# Fitting a minibinder to 6-carboxy-5,6,7,8-tetrahydropterin synthase

The target is 6-carboxy-5,6,7,8-tetrahydropterin synthase, a bacterial enzyme. Its site is a patch of strands and neighboring loops, rich in histidines, and the binder is a helical protein of 94 residues. Every structure and outcome here is a computed prediction, with no experiment behind it.

The target sequence: MTSEVQKAGRPVALLTRQESFSAAHRLWADSLSDAENRALYGPCANEYGHGHDYVLEVTVKGAIDPATGMVINLTDLRDAMRELVVSHVDHHHLNHDVAICKGLNPTTENLAVLFWDRLGTRFPGLLDEVRLRETPKNWVVYRGERT

The starting binder: SEAIDRLLELLAEGNYVREAEEFVEFEAERPGFAERVAREMKRLAESADEETHQGITAVKVELYRYLRKNGGPVDDRIRSLDDALRAVQRAKAQ

Co-folded model of the target and the binder:
């Protein structure tokens, strides 16, 4: 029974790799007054920044290759996450030090979209989810949807 | 030691980023600075609320920025601080 199912199609799996980084940022919307920004963002509007220990989780989805037993090589996913995201942001100020964030209000939401777009260039059609955890209790999930 | 104690008090009071930048720039060249900061920040972070923990993380980032600007690659002392602070944050995530 189970061996015959393999002939009808390949199993599909989701793989997730986690990487951590630390960064400082300031949240500010140029279209709002100073008072509105401080009311909206609170401590995150501080001129000198606010620090977080982020956890980035990237999930890919694909058929298991019967020759290798893998959807993709998890080492390739790790290396891409480090090359395309973590090495640019880790222990930097996102508003000042980080070219890939230039012009971006570095909210958790905007960062998740940025990281999705960058990783998608390496894994076209395979990304299922970017999850970016800003604090122990707060995270954003982005799955590539646009309106 | 007295300077480190003052830095940790400022972090607990929530006025952490500007004063932390100044202390890091002044103290980073003293022998044993990173080890002392790592020890005291770990102690503080174990009892700190989320706002104080975020301030401690900002100080860590400023120290890395200073060393990158003036000392090149981050050494093992700073990586040890990084590991300690992240471990405390994970423990609080339950």
């Amino acid at each position: 029974m189970t061996s015959e199912v393999q002939k009808a199609g390949r199993p599909v799996a989701l793989l997730t790799r986690q990487e951590s980084f630390s960064a400082a940022h300031r949240l500010w919307a140029d279209s709002l007054s100073d008072a509105e920004n401080r009311a909206l963002y609170g401590p995150c509007a501080n001129e000198y920044g606010h620090g977080h220990d982020y956890v980035l989780e990237v999930t890919v989805k694909g058929a298991i290759d019967p020759a290798t037993g893998m959807v993709i090589n998890l080492t390739d996913l790790r290396d891409a996450m480090r090359e395309l995201v973590v090495s640019h942001v880790d222990h930097h100020h996102l508003n000042h030090d980080v070219a890939i964030c230039k012009g971006l209000n570095p909210t958790t939401e905007n960062l998740a979209v940025l990281f999705w777009d960058r990783l998608g260039t390496r894994f076209p059609g395979l990304l299922d989810e970017v999850r970016l955890r800003e604090t122990p209790k707060n995270w954003v999930v982005y799955r590539g949807e646009r309106t | 030691s007295e300077a480190i104690d003052r830095l940790l008090e400022l972090l607990a009071e929530g006025n952490y980023v500007r004063e932390a930048e100044e202390f890091v720039e002044f103290e980073a060249e003293r022998p044993g600075f990173a080890e002392r900061v790592a020890r005291e920040m770990k102690r503080l972070a174990e009892s700190a609320d989320e706002e104080t923990h975020q301030g401690i993380t900002a100080v860590k980032v400023e120290l890395y920025r200073y060393l990158r600007k003036n000392g090149g690659p981050v050494d093992d002392r700073i990586r040890s601080l990084d590991d300690a602070l992240r471990a405390v944050q994970r423990a609080k995530a339950q």

Each candidate makes one or more swaps in the incumbent, the best binder so far, and is compared with it.

## The binder's loop and fourth helix

If the V74I candidate were built, would it bind better than the starting design? Most likely yes, by the prediction, and it becomes the incumbent. The starting design cannot be placed reliably on the target, whereas this one can. Yet the binder's Ile74 sits in a loop and makes no lasting contact with the target, so contacts do not explain the gain.

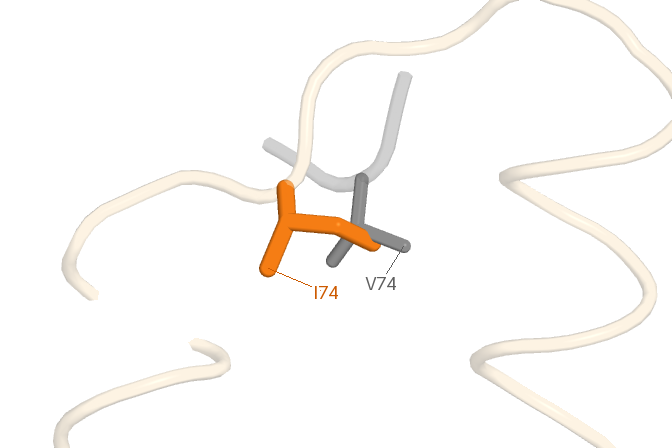
V74I, with no target residue near enough to draw; close-ups show old side chains in gray, new ones in orange and target residues in blue. Here and below, any dashes link polar atoms that lie close in one sampled model; the description keeps to bonds found in a majority of the models.

Does V61A help the binder bind? No, predicted binding is far worse. The binder's Val61, in helix 4, nestles against the target's Ser22, Ala23, Ala24, His91 and His92. With alanine there, the model finds no convincing placement. Since this swap stands alone, we can infer that valine's branched, nonpolar side chain fills a space that a methyl group cannot.

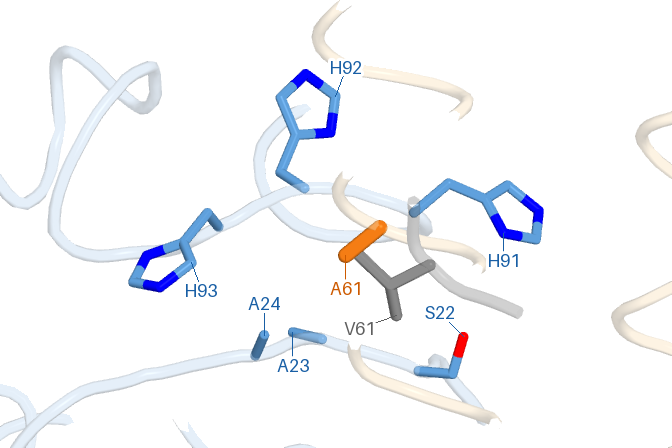
V61A beside the target's Ser22, Ala23, Ala24 and His91 to His93.

Can K60R, V61A and Q89H together be regarded as beneficial? No, they are predicted to be highly detrimental. In the incumbent, Lys60 hydrogen-bonds to the target's Ser22 and forms a salt bridge with its Asp53, while Gln89 in helix 5 rests on the target's Pro136. The candidate has no dependable binding position. V61A does that much by itself, so we learn little about the other swaps.

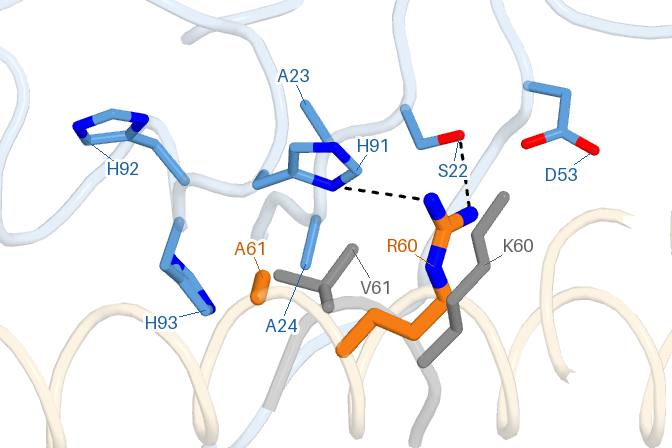
V61A and K60R near the target's Ser22 to Ala24, Asp53 and His91 to His93.

## Where helices 4 and 5 meet the target

What do T57V, Q89S and R90E do to affinity? They raise it in the model, and all three are carried forward. The binder's Val57 keeps threonine's contacts with the target's Gly51 and His52 and also reaches its Asp53. The binder's Ser89 hydrogen-bonds to that aspartate, where glutamine lay against the target's Pro136. Binder position 90 has no stable contact either way, and the binder's Arg86 loses touch with the target's Ser20 and Asp53. A methyl in place of a hydroxyl at 57 and a new hydrogen bond at 89 are plausible gains, but neither is isolated.

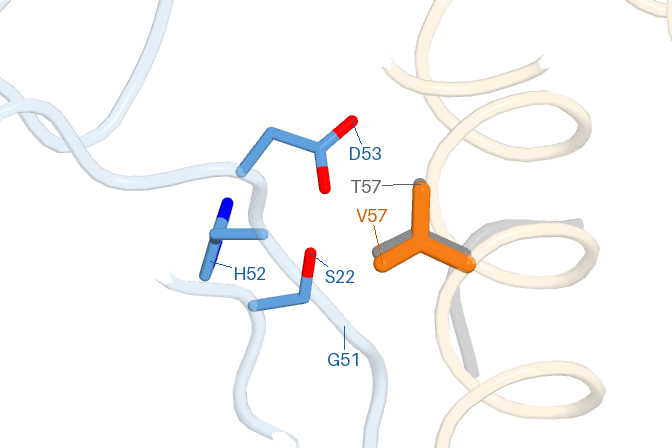
T57V with the target's Ser22, Gly51, His52 and Asp53.

How, do E50H and R68L change binding? They erode predicted binding badly. The binder's Glu50 only grazes the target's Thr135, but its Arg68 hydrogen-bonds to the target's His92 and to the backbone of His91. Leucine's side chain cannot donate such bonds, which makes R68L the likelier reason the candidate finds no settled position.

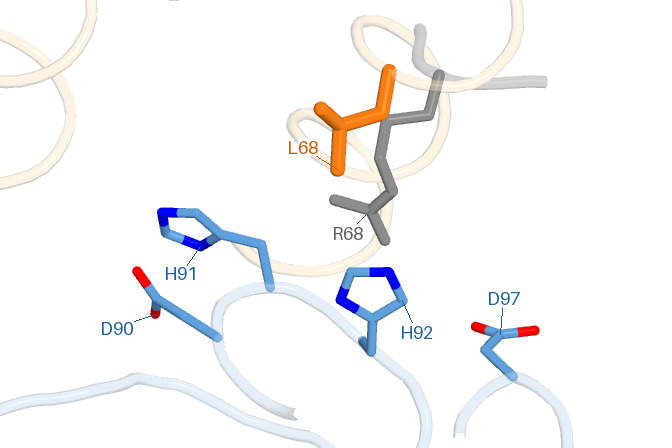
R68L near the target's Asp90, His91, His92 and Asp97.

Would a candidate carrying Y64F and A93P beat the incumbent? The prediction says it would, and it takes over. The binder's Phe64 leans on the target's His91 as tyrosine did, so that contact does not need the hydroxyl. The binder's Pro93 trades alanine's contact with the target's Pro136 for a faint one with Lys137. Meanwhile the binder's Arg86 regains the target's Ser20 and Asp53, which may contribute.

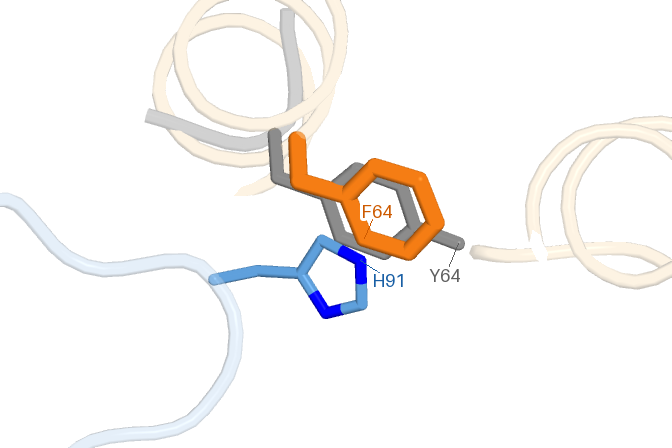
Y64F beside the target's His91.

Do E21H and P93A make the binder bind better? Yes, predicted binding goes up, and both are kept. Binder position 21, in helix 2, holds no steady contact before or after. The restored Ala93 again meets the target's Pro136, the binder's Lys92 joins it there, and the binder's Glu90 forms a salt bridge with the target's Arg133. Helix 5 seems better seated. A swap that rode along with one improvement, as proline did, need not have caused it.

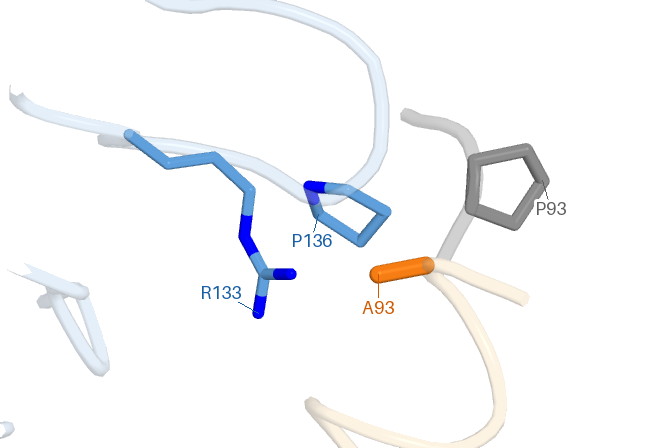
P93A near the target's Arg133 and Pro136, with the old binder laid onto the new pose.

Are E50Q, Q54R, F64I and L85F good for engaging the target? No, the set is computed to be very harmful, and the binder's placement becomes uncertain. The binder's Gln54 lies against the target's His50 and His52, hydrogen-bonds to His50, and bonds backbone to backbone with Gly51. Arginine may be too long for that spot, and isoleucine at 64 removes the ring facing the target's His91. The binder's Glu50 and Leu85 only skim the target's Thr135 and Asp53, respectively. Blame cannot be divided among the four.

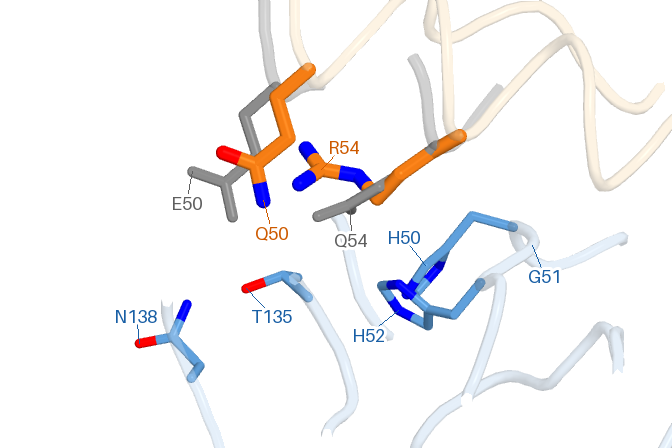
Q54R and E50Q near the target's His50, Gly51, His52, Thr135 and Asn138.

What happens to affinity with V57K, F64Y and L85A? Predicted affinity drops sharply, and no credible complex emerges. Tyrosine has already served at binder position 64, and Leu85 hardly reaches the target. Suspicion therefore falls on Lys57, which puts a long, charged chain where valine sits snugly against the target's Gly51, His52 and Asp53.

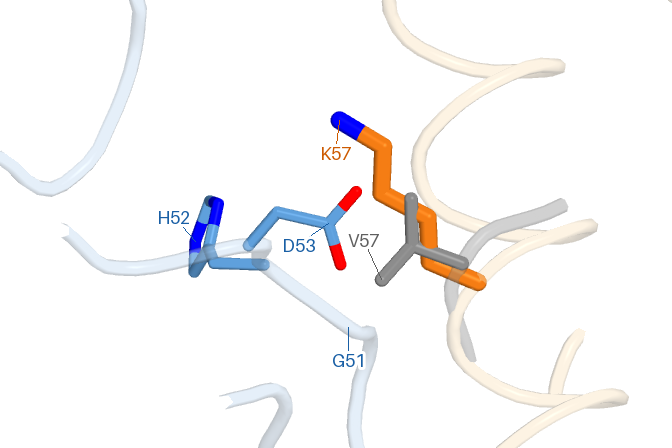
V57K with the target's Gly51, His52 and Asp53.

## Charged and polar contacts

How does K60D change binding? It greatly weakens it in the model. The binder's Lys60 has a hydrogen bond to the target's Ser22 and a salt bridge with its Asp53. Aspartate gives up both and hydrogen-bonds to the target's His91, which lysine merely touched. The binder's Val61 also leaves Ser22. Elsewhere, the binder's His53 bonds to the target's Asp53 and its Arg18 reaches the target's Tyr48. In this background, those gains apparently cannot repay the losses.

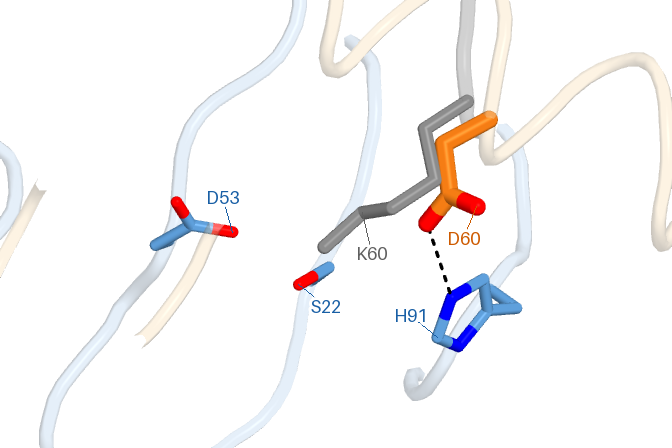
K60D among the target's Ser22, Asp53 and His91.

Suppose we built Q54E, R86E and A93S together: would that outdo the incumbent? Probably not; it is predicted to fall far short. The binder's Glu54 stays against the target's histidines and keeps the backbone bond to Gly51, but loses the hydrogen bond to His50. The binder's Arg86 hydrogen-bonds to the target's Ser20 and Ser22, touches Phe21 and pairs with Asp90. Glutamate, shorter and oppositely charged, keeps none of this. The binder's Ser93 also lets go of the target's Pro136. Arg86 looks like the largest loss, though all three swaps remove something.

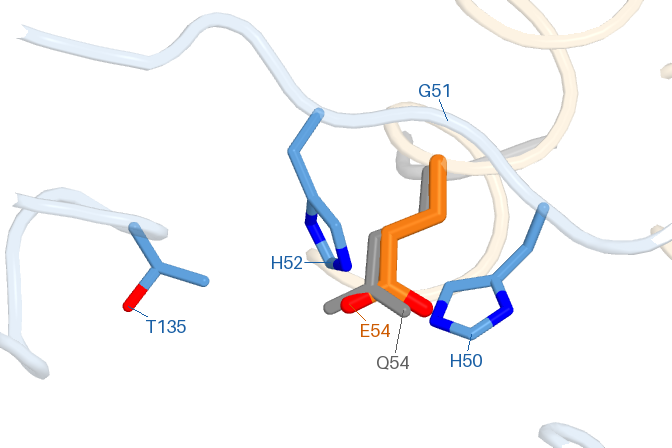
Q54E near the target's His50, Gly51, His52 and Thr135.

Do F64E, R65W and A93S improve the grip? No, modelled binding is much worse, with no trustworthy placement. The binder's Arg65 lies along the target's His92 and His93 and makes a salt bridge with its Asp97, which bulky, neutral tryptophan cannot supply. Glutamate at 64 removes the ring beside the target's His91, and serine again replaces the alanine facing its Pro136. Any of these could contribute.

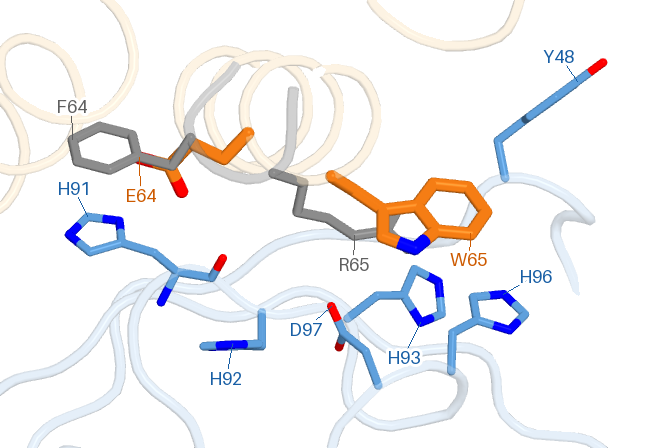
R65W and F64E near the target's Tyr48, His91 to His93, His96 and Asp97.

Can we count K92R as beneficial? No, the prediction makes it detrimental. The binder's Lys92 rests against the target's Pro136, whereas arginine only brushes it, and a new contact between the binder's Arg18 and the target's Tyr48 does not make up the difference. The charge is unchanged, so the looser fit in this background is a possible cause.

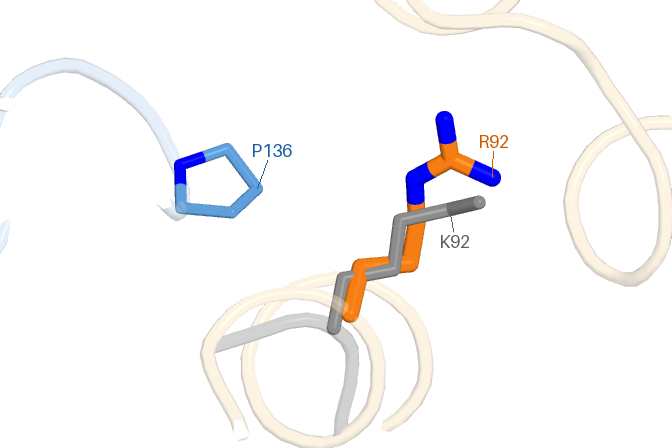
K92R beside the target's Pro136.

## The interface's center and edges

What do V17S, S47R, K60D and F64Y do to affinity? They raise predicted affinity, and this candidate becomes the incumbent. The binder's Asp60 makes the same trade as before, giving up the target's Ser22 and Asp53 for a hydrogen bond to His91, which the binder's Tyr64 also touches. The binder's Arg47, in helix 3, makes no regular contact.

The notable difference lies in a binder loop. There Ser17 grazes the target's Tyr48, Tyr16 settles against it, and Arg18 hydrogen-bonds to it while forming a salt bridge with the target's Glu47. This foothold may offset the lost lysine and a few contacts shed along helix 4. A swap that is costly alone can belong to a better combination.

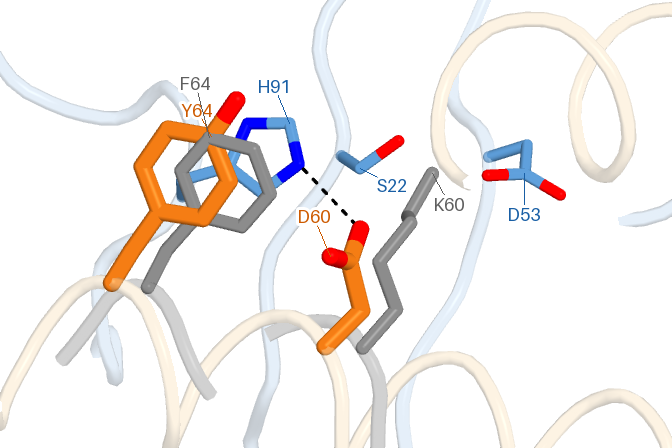
K60D and F64Y with the target's Ser22, Asp53 and His91.

How do R86Y and E90Y alter binding? They erode it, according to the model. The binder's Tyr90 spreads across the target's Asp53, Val55, Arg133, Thr135 and Pro136, but forfeits glutamate's salt bridge with Arg133. The binder's Tyr86 keeps arginine's hydrogen bond to the target backbone at Tyr54 and drops those at Phe21 and Asp53. The binder's Ser89 and Lys92 lose contacts too. Broader contact apparently does not replace well-matched polar partners here.

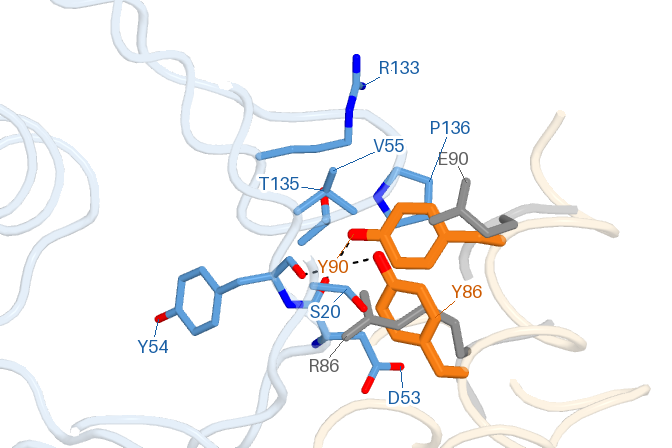
R86Y and E90Y near the target's Ser20, Asp53 to Val55, Arg133, Thr135 and Pro136.

Would a binder with Y16L, E50Q and V57W surpass the incumbent? Probably not; it is expected to fall far behind, and the model cannot place it with confidence. Leucine removes the binder's ring next to the target's Tyr48, while Glu50 has only glancing contacts to lose. Tryptophan at 57 probably crowds the target's Gly51 and His52. That would fit the result with lysine, though neither swap is tried alone.

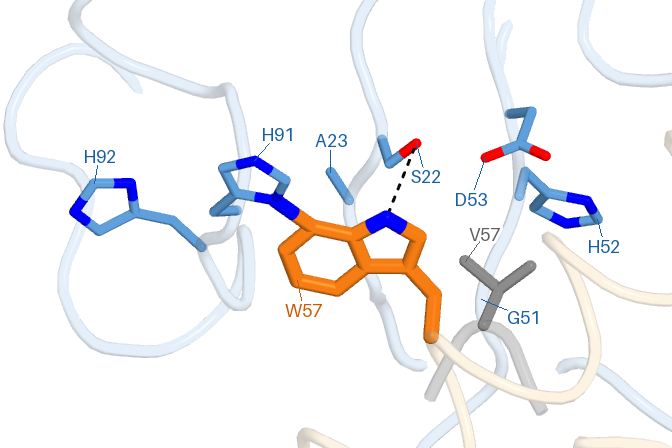
V57W near the target's Ser22, Ala23, Gly51 to Asp53, His91 and His92.

Do Y16F, R77E and K92R strengthen binding? Yes, computed binding goes up, and all three are kept. The binder's Phe16 and Arg18 leave the target's Tyr48, but Glu9 and Leu10 of helix 1 move onto it, and the binder's Glu13 meets the target's Asn46. Binder position 77, in helix 5, has no persistent contact either way. This time the binder's Arg92 preserves lysine's contact with the target's Pro136 and its backbone hydrogen bond to Lys137. The gain may come from helix 1 taking over at Tyr48.

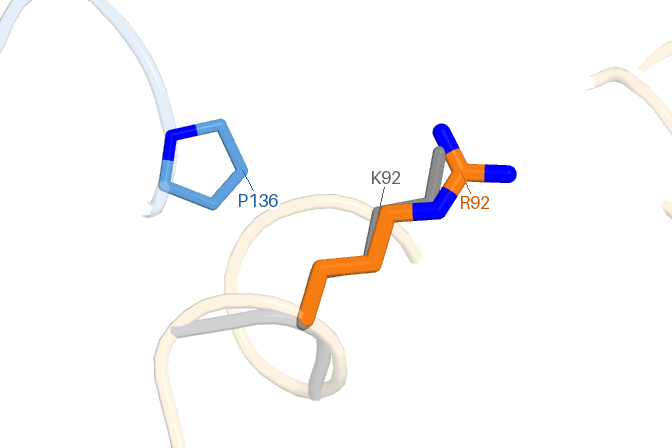
K92R next to the target's Pro136.

Are A20S, V57T, V59F and R92L an advantage for engagement? No, they are predicted to be a severe setback. The binder's Thr57 touches the target's Gly51 and His52 just as valine does, and binder positions 20 and 59 remain out of steady contact. The binder's Leu92 loses the target's Pro136 and the backbone bond to Lys137. Helix 1 also gives up its new contacts as the binder's Phe16, Arg18 and His21 take up the target's Tyr48. Changes at both edges may explain the fall, but no single swap is isolated.

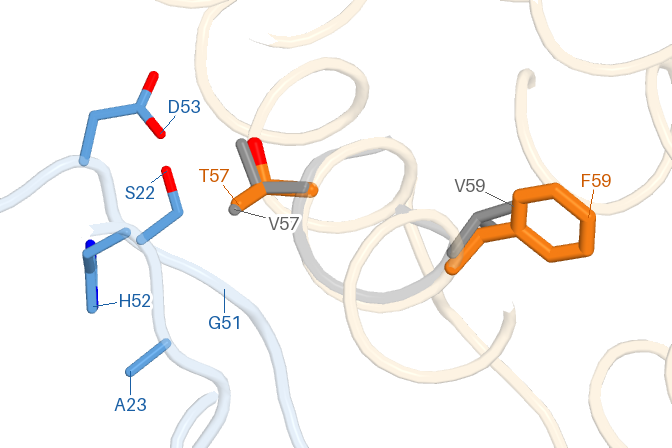
V57T and V59F near the target's Ser22, Ala23, Gly51, His52 and Asp53.

## The whole interface

The best design overall is the candidate that adds Y16F, R77E and K92R. It also carries V17S, E21H, S47R, T57V, K60D, V74I, Q89S and R90E. It is predicted to bind far better than the start, with a confidently modelled interface.

Its sequence: SEAIDRLLELLAEGNFSREAHEFVEFEAERPGFAERVAREMKRLAERADEETHQGIVAVDVELYRYLRKNGGPIDDEIRSLDDALRAVSEARAQ

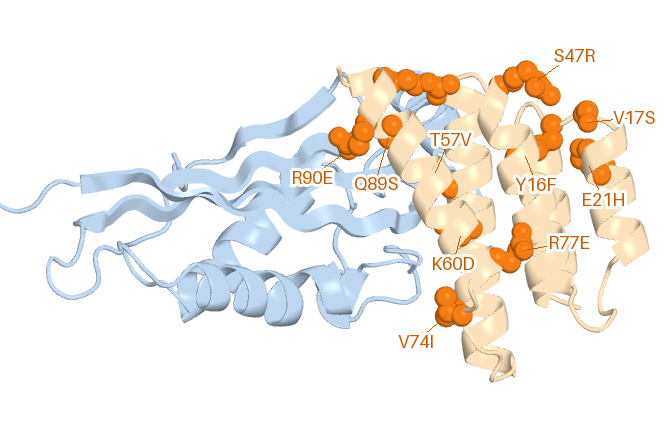
The final complex, with the target in pale blue, the binder in pale orange and side chains that differ from the start as orange spheres.

So what does this target want? Along the binder's helix 4, the predictions favor compact valines: one at 57 against the target's Gly51 and His52, and one at 61, the best-isolated case, between its Ala23, Ala24, His91 and His92. They favor Gln54 for bonding to the target's His50 and an aromatic ring at 64 beside its His91. They also favor Arg65 and Arg68, which reach the target's Asp97 and the backbone around His91, respectively.

Along helix 5, the favored residues are Arg86 for hydrogen bonds to the target's strands, Ser89 for its Asp53, Glu90 for its Arg133, and Ala93 against its Pro136. At the other edge, they favor covering the target's Tyr48, finally with helix 1. The choice between lysine and aspartate at binder position 60, or lysine and arginine at 92, depends on the surrounding design.

The predictions argue against shrinking Val61. Less directly, because these swaps come in groups, they argue against bulk or charge at 57, losing the ring at 64, and replacing the binder's arginines at 65, 68 and 86.